The target is the bacterial protein Cpp29.

Target sequence: MAYPLLGTKIVLDEEKILREGKYNLEDMYKAIDEIAQDCKLIKKDKYTYHCMGDKNDLARLGNFVYGNLMEIAWFTKNIKEWIWISEKEGNEELIGDEMGVW

Starting binder sequence: SLEDLIGELAEVTEAIARALVRRYGVTDPEIIEALIARAKERQRDFTERAYREVKDASDGDLSEAEIEAVTYENVVNVITRVLTRRVKEIAAAQ

Folding the sequences together gives this model.
Amino acid sequence: MAYPLLGTKIVLDEEKILREGKYNLEDMYKAIDEIAQDCKLIKKDKYTYHCMGDKNDLARLGNFVYGNLMEIAWFTKNIKEWIWISEKEGNEELIGDEMGVW
Amino acid sequence: SLEDLIGELAEVTEAIARALVRRYGVTDPEIIEALIARAKERQRDFTERAYREVKDASDGDLSEAEIEAVTYENVVNVITRVLTRRVKEIAAAQ
């Protein structure tokens, strides 16, 4: 049975990152891609990751978002757009909630 | 109910955190209590989202008990992974 799509869209504040010059922008996206791969998400485009489409998807996305990215200061300080993608629930902005280290 | 599930998972989260801090030798009570409080906040946020996703994906095919059981399993998975990593990081820094 097909499971509804779950995923996330991640857009870093690229203008800020380039202006400040503290981090290499492409290296930051590569790090996010590596974490996504470790969490077993599928990269769909530069900004978008989808779950695999099985019963473990919620745990995978939860680990990526809550278990990894929310705990990474260079990510949370430089995020511009961060969307929880859900076919059943609709998309929701993740920015605006308290973010930081567990 | 969802609120009852959140409460149950908050107690589980605290139990996991206390077992992990004991195992890895984290002893500062202020750090331990901050870790637990933060973990409970993250647990609540994820549990609310996970419950909605499981309930809506079920399309009425799952009982409330089944929805809660699936939600519980997913939340414990995430919380255990996060807490294990965080406790190990704290222990390495002391």
């Amino acid at each position: 049975m097909a499971y509804p799509l779950l995923g996330t869209k991640i857009v870093l504040d690229e203008e800020k990152i380039l202006r400040e010059g503290k981090y290499n922008l492409e290296d930051m996206y590569k790090a996010i891609d590596e974490i996504a791969q470790d969490c077993k998400l599928i990269k769909k485009d530069k900004y978008t990751y989808h779950c695999m489409g099985d019963k473990n998807d919620l745990a995978r996305l939860g680990n990526f978002v809550y278990g990894n990215l929310m705990e990474i200061a260079w990510f949370t300080k430089n995020i511009k757009e961060w969307i929880w993608i859900s076919e059943k629930e609709g998309n929701e902005e993740l920015i605006g909630d308290e973010m930081g280290v567990w | 109910s969802l609120e009852d599930l959140i409460g149950e998972l908050a107690e589980v989260t605290e139990a996991i955190a206390r077992a992990l801090v004991r195992r890895y030798g984290v002893t500062d009570p202020e750090i331990i209590e901050a870790l637990i409080a933060r973990a409970k906040e993250r647990q609540r946020d994820f549990t609310e989202r996970a419950y909605r996703e499981v309930k809506d994906a079920s399309d009425g095919d799952l009982s409330e008990a089944e929805i809660e059981a699936v939600t519980y399993e997913n939340v414990v998975n995430v919380i255990t992974r996060v807490l294990t990593r965080r406790v190990k990081e704290i222990a390495a820094a002391q």

All structures and outcomes described here are computed predictions, and none has been tested experimentally.

The first variant carries F46W in the binder's second helix, where the phenylalanine rests against target L58, G62 and Y66. The replacement is predicted to be helpful. Tryptophan keeps those contacts and also reaches target W84, so the larger ring probably covers more of this hydrophobic patch. This variant becomes the template, the best design so far and the one on which further replacements are made.

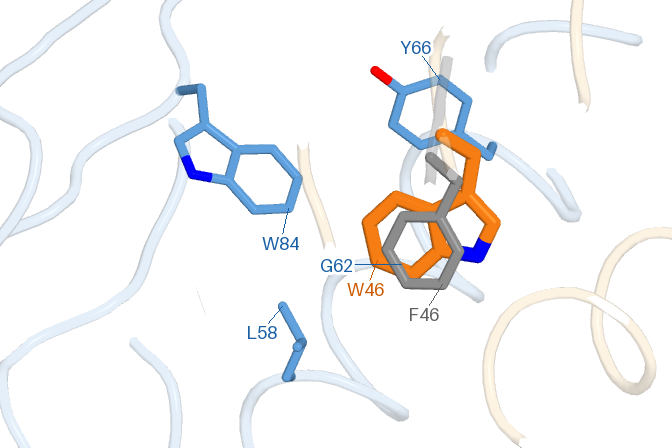
F46W beside target L58, G62, Y66 and W84, with the old side chain gray, the new one orange and target residues blue. The close-ups each come from a single predicted structure, whose polar contacts are dashed; the text follows the consensus of the predictions, so the two can differ.

In the third helix, R85L replaces an arginine that hydrogen-bonds to the backbone of target G67. Predicted binding is greatly reduced, and the template keeps R85. The variant cannot be placed reliably on the target. Leucine has neither a charge nor a side-chain hydrogen-bond donor, which suggests that this site prefers something polar.

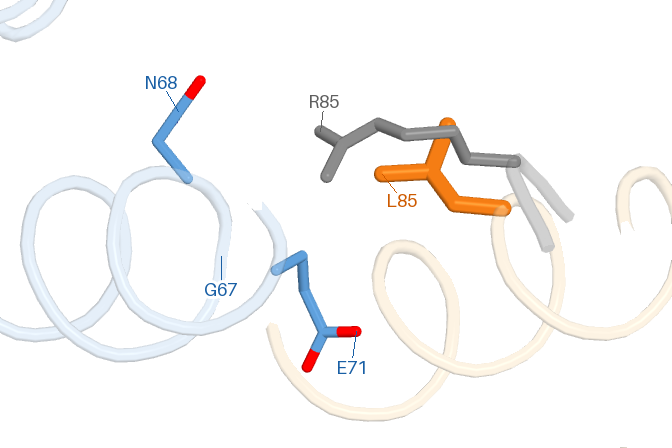
R85L with target G67, N68 and E71.

R49H changes a second-helix arginine that hydrogen-bonds to target Y66, lies against Y66 and W84, and forms a salt bridge with E92. This is computed to be strongly unfavorable, so R49 stays. No dependable complex emerges. Histidine, shorter and mostly neutral, presumably cannot both span the aromatic residues and pair with the glutamate.

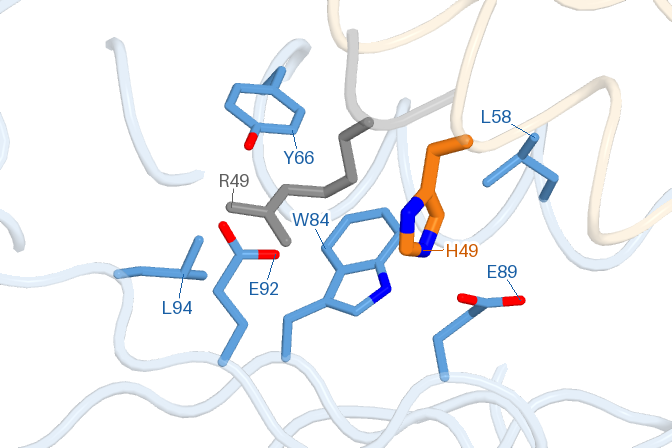
R49H among target L58, Y66, W84, E89, E92 and L94.

The next variant combines R23E, R42I, W46F and R85K. Binder R23, in the first helix, has no consistent partner, while R42 touches target M70, pairs with E71 and hydrogen-bonds to the backbones of M70 and E98. Binder W46 sits on the hydrophobic patch, and R85 bonds to target G67. The combination is predicted to bind much better and becomes the template.

I42 now lies against target Y66 and W102, F46 gives up target W84, K85 hydrogen-bonds to target N68, and E23 has no lasting contact either. Elsewhere, binder R38 gains a hydrogen bond to the backbone of target M99. A hydrophobic residue beside target Y66 is a plausible benefit, but no single replacement can be credited, and the return to phenylalanine need not have helped.

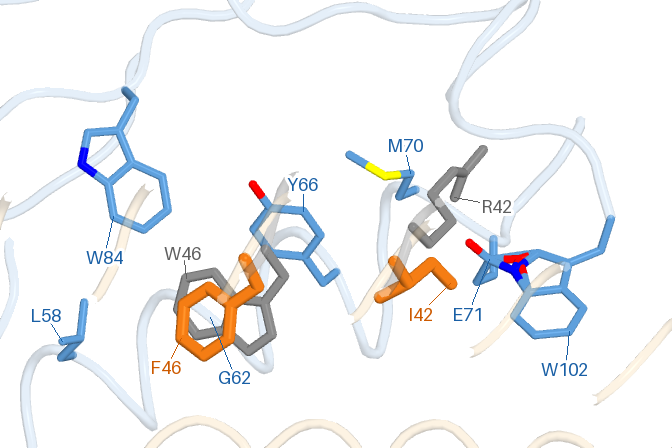
R42I and W46F with target L58, G62, Y66, M70, E71, W84 and W102.

N77Q lengthens a third-helix side chain that touches target A59. Predicted binding is essentially unchanged, and the template retains N77. Glutamine only grazes target A59 and N63, apparently gaining little from its extra reach, while binder R86 loses contact with target W102 at no evident cost.

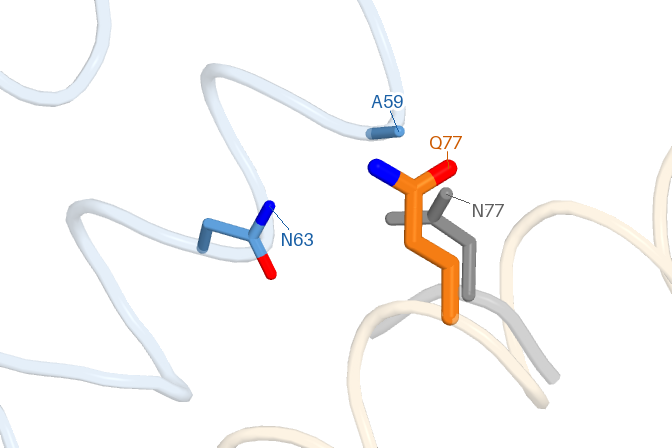
N77Q near target A59 and N63.

I42V trims the second-helix isoleucine that meets target Y66 and W102. The replacement is predicted to be harmless but offers no gain, so I42 remains. Valine holds on to target Y66 and lets go of W102, suggesting that the tyrosine is the more relevant partner.

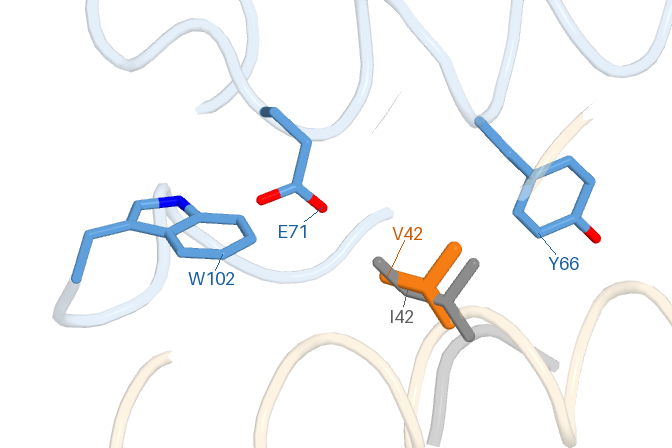
I42V with target Y66, E71 and W102.

One turn earlier, R38Y replaces an arginine that pairs with target E71, hydrogen-bonds to the M99 backbone and leans on M99 and W102. The modelled interface deteriorates, and R38 is kept. Tyrosine touches and hydrogen-bonds to target E71 alone, which probably fails to make up for the lost charge and the other partners.

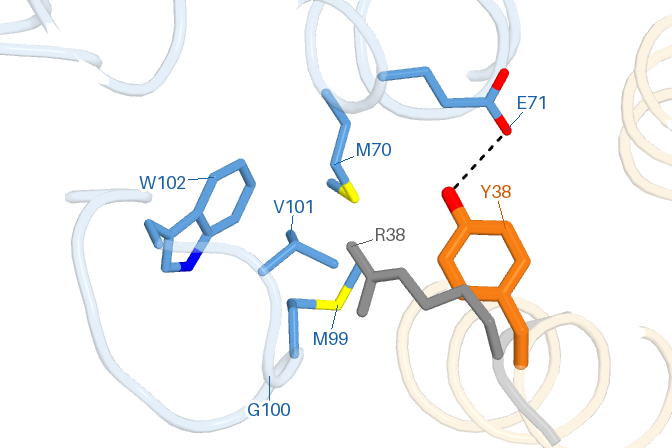
R38Y with target M70, E71 and M99 through W102.

R38K, R49D, D56P and R86G come together. In the template, R38 reaches target E71, M99 and W102, and R49 engages target Y66, W84 and E92. Binder D56 lies against target K88 near E89, and binder R86 touches target W102. The set is predicted to be very harmful and is dropped.

There is no trustworthy bound arrangement to inspect. Aspartate at 49 would face the like charge of target E92, and proline and glycine both tend to destabilize helices, but their effects cannot be separated.

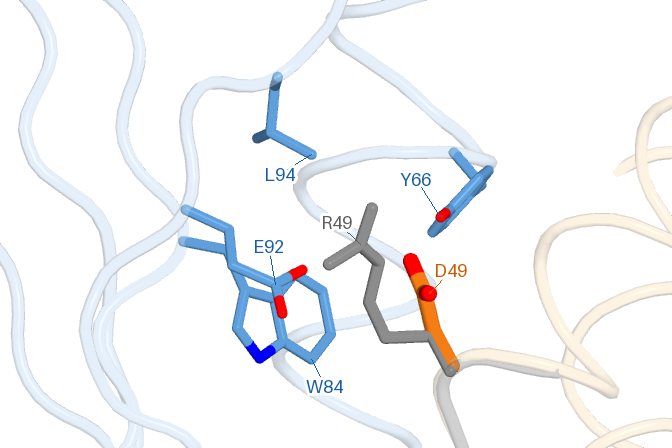
R49D, with the variant laid onto the template's pose, beside target Y66, W84, E92 and L94.

R81Y exchanges a third-helix arginine that rests on target N63. This is computed to be favorable, and Y81 joins the template. The tyrosine keeps target N63, extends onto G67 and hydrogen-bonds to N68. Glycine leaves a helix surface exposed, which likely suits a flat ring. The gain comes even though binder K85 loses its hydrogen bond to target N68 and binder R38 loses its bond to target M99.

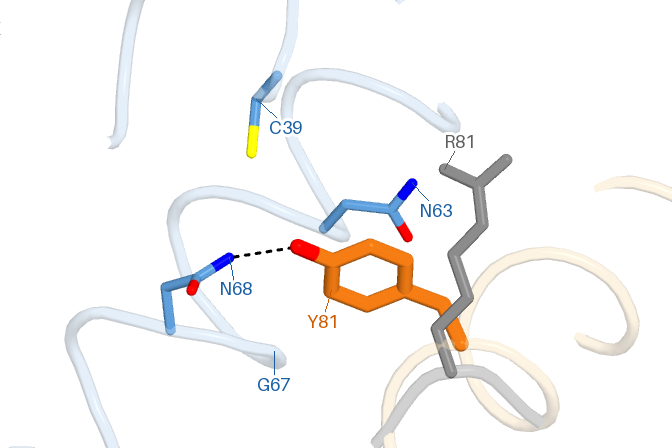
R81Y with target C39, N63, G67 and N68.

Near the end of the second helix, D56R reverses the charge of an aspartate that touches target K88 and the similarly charged E89. Predicted binding stays about level, and D56 remains. Arginine keeps both contacts and forms a salt bridge with target E89. Perhaps the neighboring lysine offsets that attraction, since either charge finds a mixed environment here.

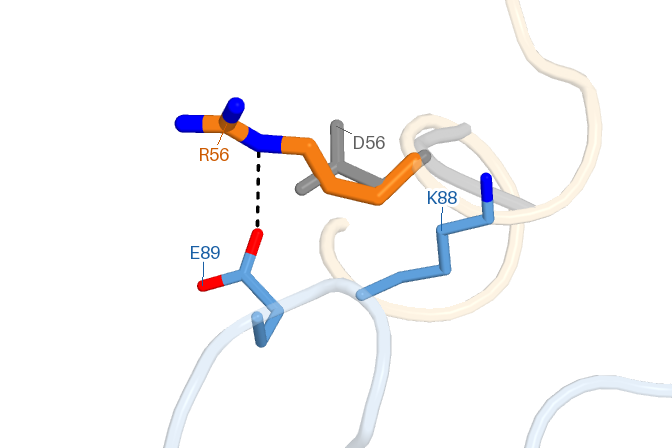
D56R beside target K88 and E89.

D56E lengthens the same aspartate, next to target K88 and E89, while preserving its charge. It is computed to be neutral and is not adopted. Glutamate makes the same contacts and still sits close to the negative charge of target E89, consistent with a tolerant position.

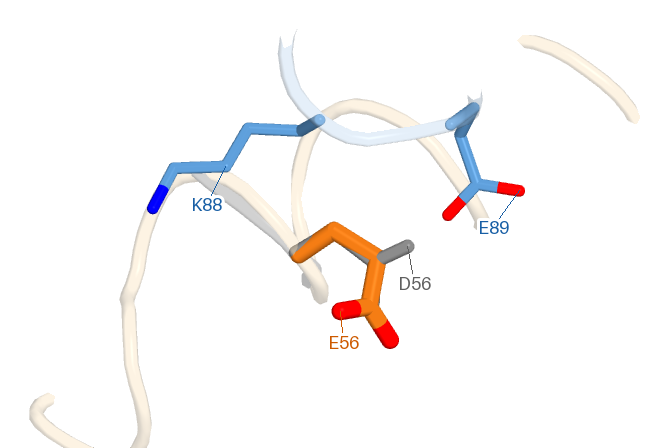
D56E beside target K88 and E89.

A50Y puts a tyrosine in place of the second-helix alanine that contacts target L58. The variant is predicted to bind far worse, so the template keeps A50. Tyrosine still touches target L58, but binder F46 and N74 both lose that leucine, and binder A57 leaves target P4. A new contact between binder V82 and target E71 does not compensate. The bulky ring probably wedges apart a closely fitted region.

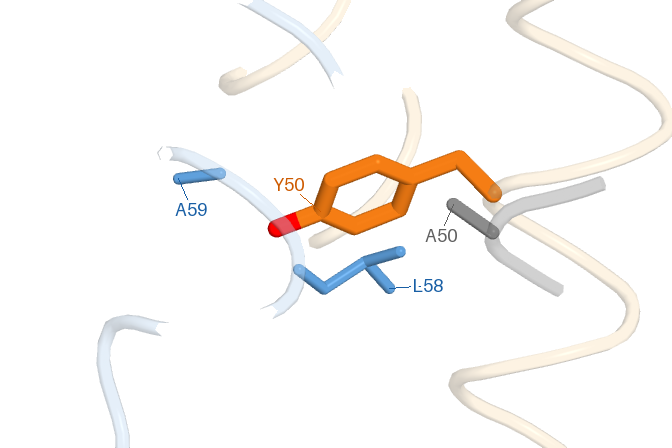
A50Y against target L58 and A59.

N77Q is tried again, now with Y81 one turn away and the asparagine still touching target A59. The modelled interface is about as good as before, and N77 stays. Glutamine simply takes over the contact with target A59.

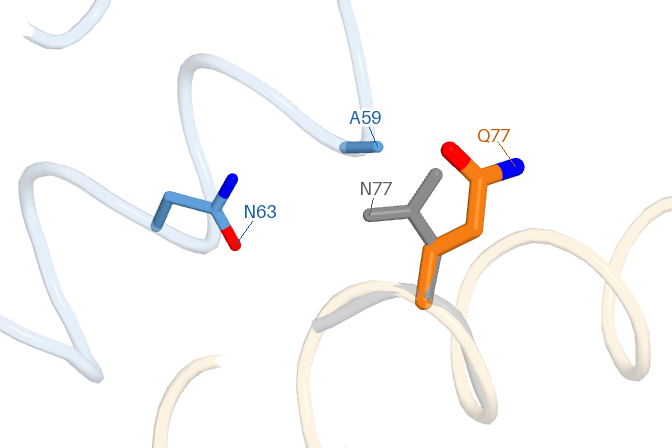
N77Q with target A59 and N63.

L35M alters a leucine early in the second helix that lies against target W102. The replacement is predicted to be harmless, without any advantage, and L35 is retained. Methionine makes no persistent contact with the target, another sign that touching its W102 contributes little.

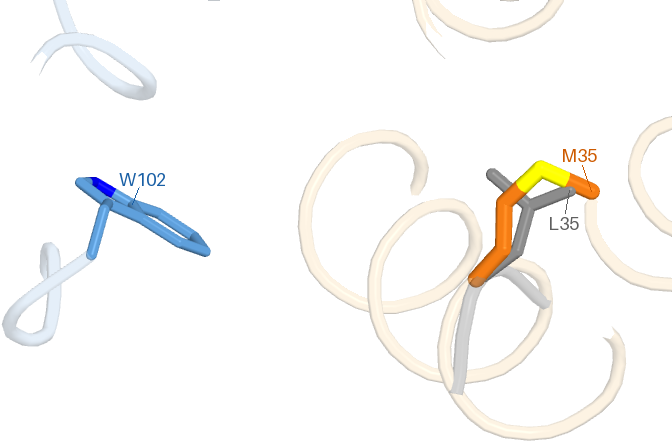
L35M near target W102.

V82F enlarges a third-helix valine that only brushes target Y66 and G67. Predicted binding is improved, and this variant becomes the template. Phenylalanine settles against target G67 and E71, probably filling space that valine could not reach. Binder R38 also gains packing against target E71 and M99 and recovers its hydrogen bond to the M99 backbone, so some of the benefit may be indirect.

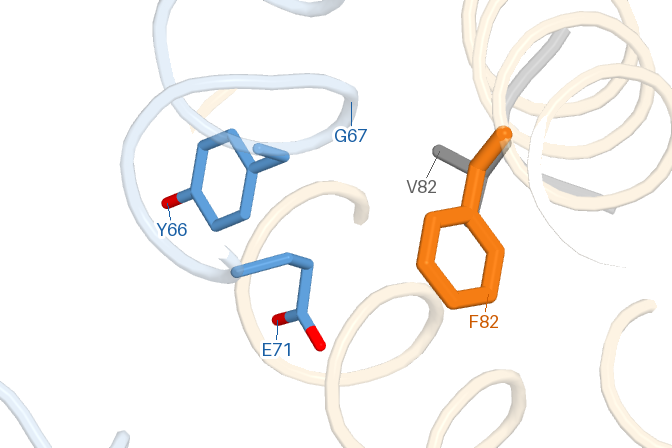
V82F with target Y66, G67 and E71.

R38K swaps that arginine, which spans target E71 and M99, for another positive residue. The replacement is predicted to be harmful, and R38 stays. Lysine preserves the salt bridge to target E71 but loses M99. Among other shifts, binder D45 loses both its hydrogen bond to target Y66 and its contact with target M99. Together with R38Y, this suggests that arginine's reach and branched hydrogen-bonding group matter beyond its charge.

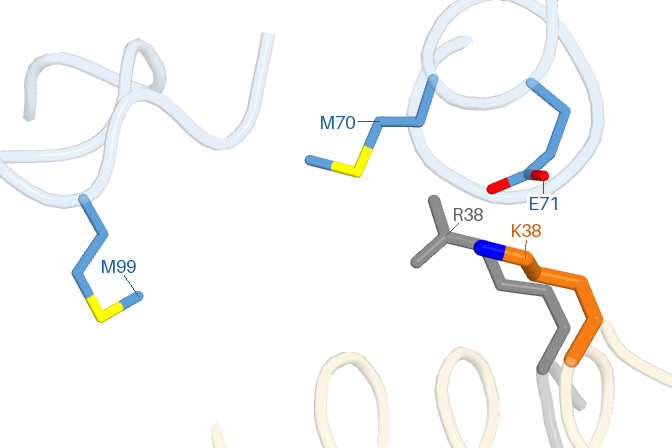
R38K with target M70, E71 and M99.

The best design overall is the V82F variant, which differs from the start by R23E, R42I, R81Y, V82F and R85K and is predicted to bind far better.

Its sequence: SLEDLIGELAEVTEAIARALVREYGVTDPEIIEALIARAKEIQRDFTERAYREVKDASDGDLSEAEIEAVTYENVVNVITYFLTKRVKEIAAAQ

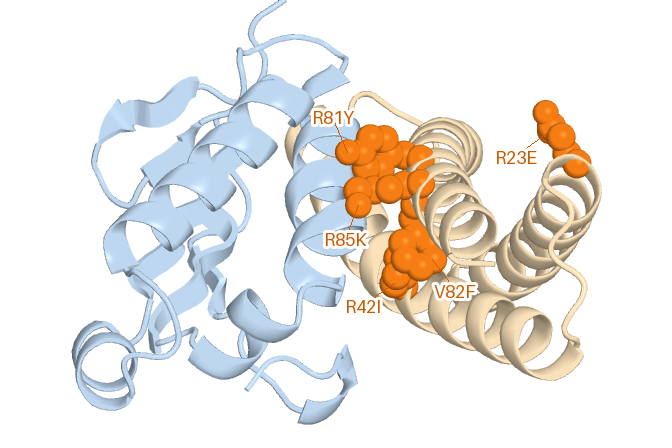
The whole final complex, with the target pale blue, the binder pale orange and side chains that differ from the start as orange spheres.

Against Cpp29, the predictions favor two binder helices laid over the target helix that runs from L58 to E71. At the center they favor an aromatic residue at binder position 46, a small one at 50 and a branched hydrophobic one at 42, with binder N74 and V78 fitted against the same helix. Aromatic rings at binder positions 81 and 82 cover the surface around target G67, and the tyrosine at 81 adds a hydrogen bond to target N68.

Around this core, the predictions favor arginine at binder position 38, bridging target E71 and M99, and at 49, engaging target Y66, W84 and E92. Position 85 does well with arginine or lysine. Binder D45, R52, E53 and D59 supply further polar contacts, though none was varied, while 35, 56 and 77 tolerate the replacements tried. The things to avoid are bulk at 50, leucine at 85, and giving up the arginine at 38 or 49, even for lysine in the case of 38.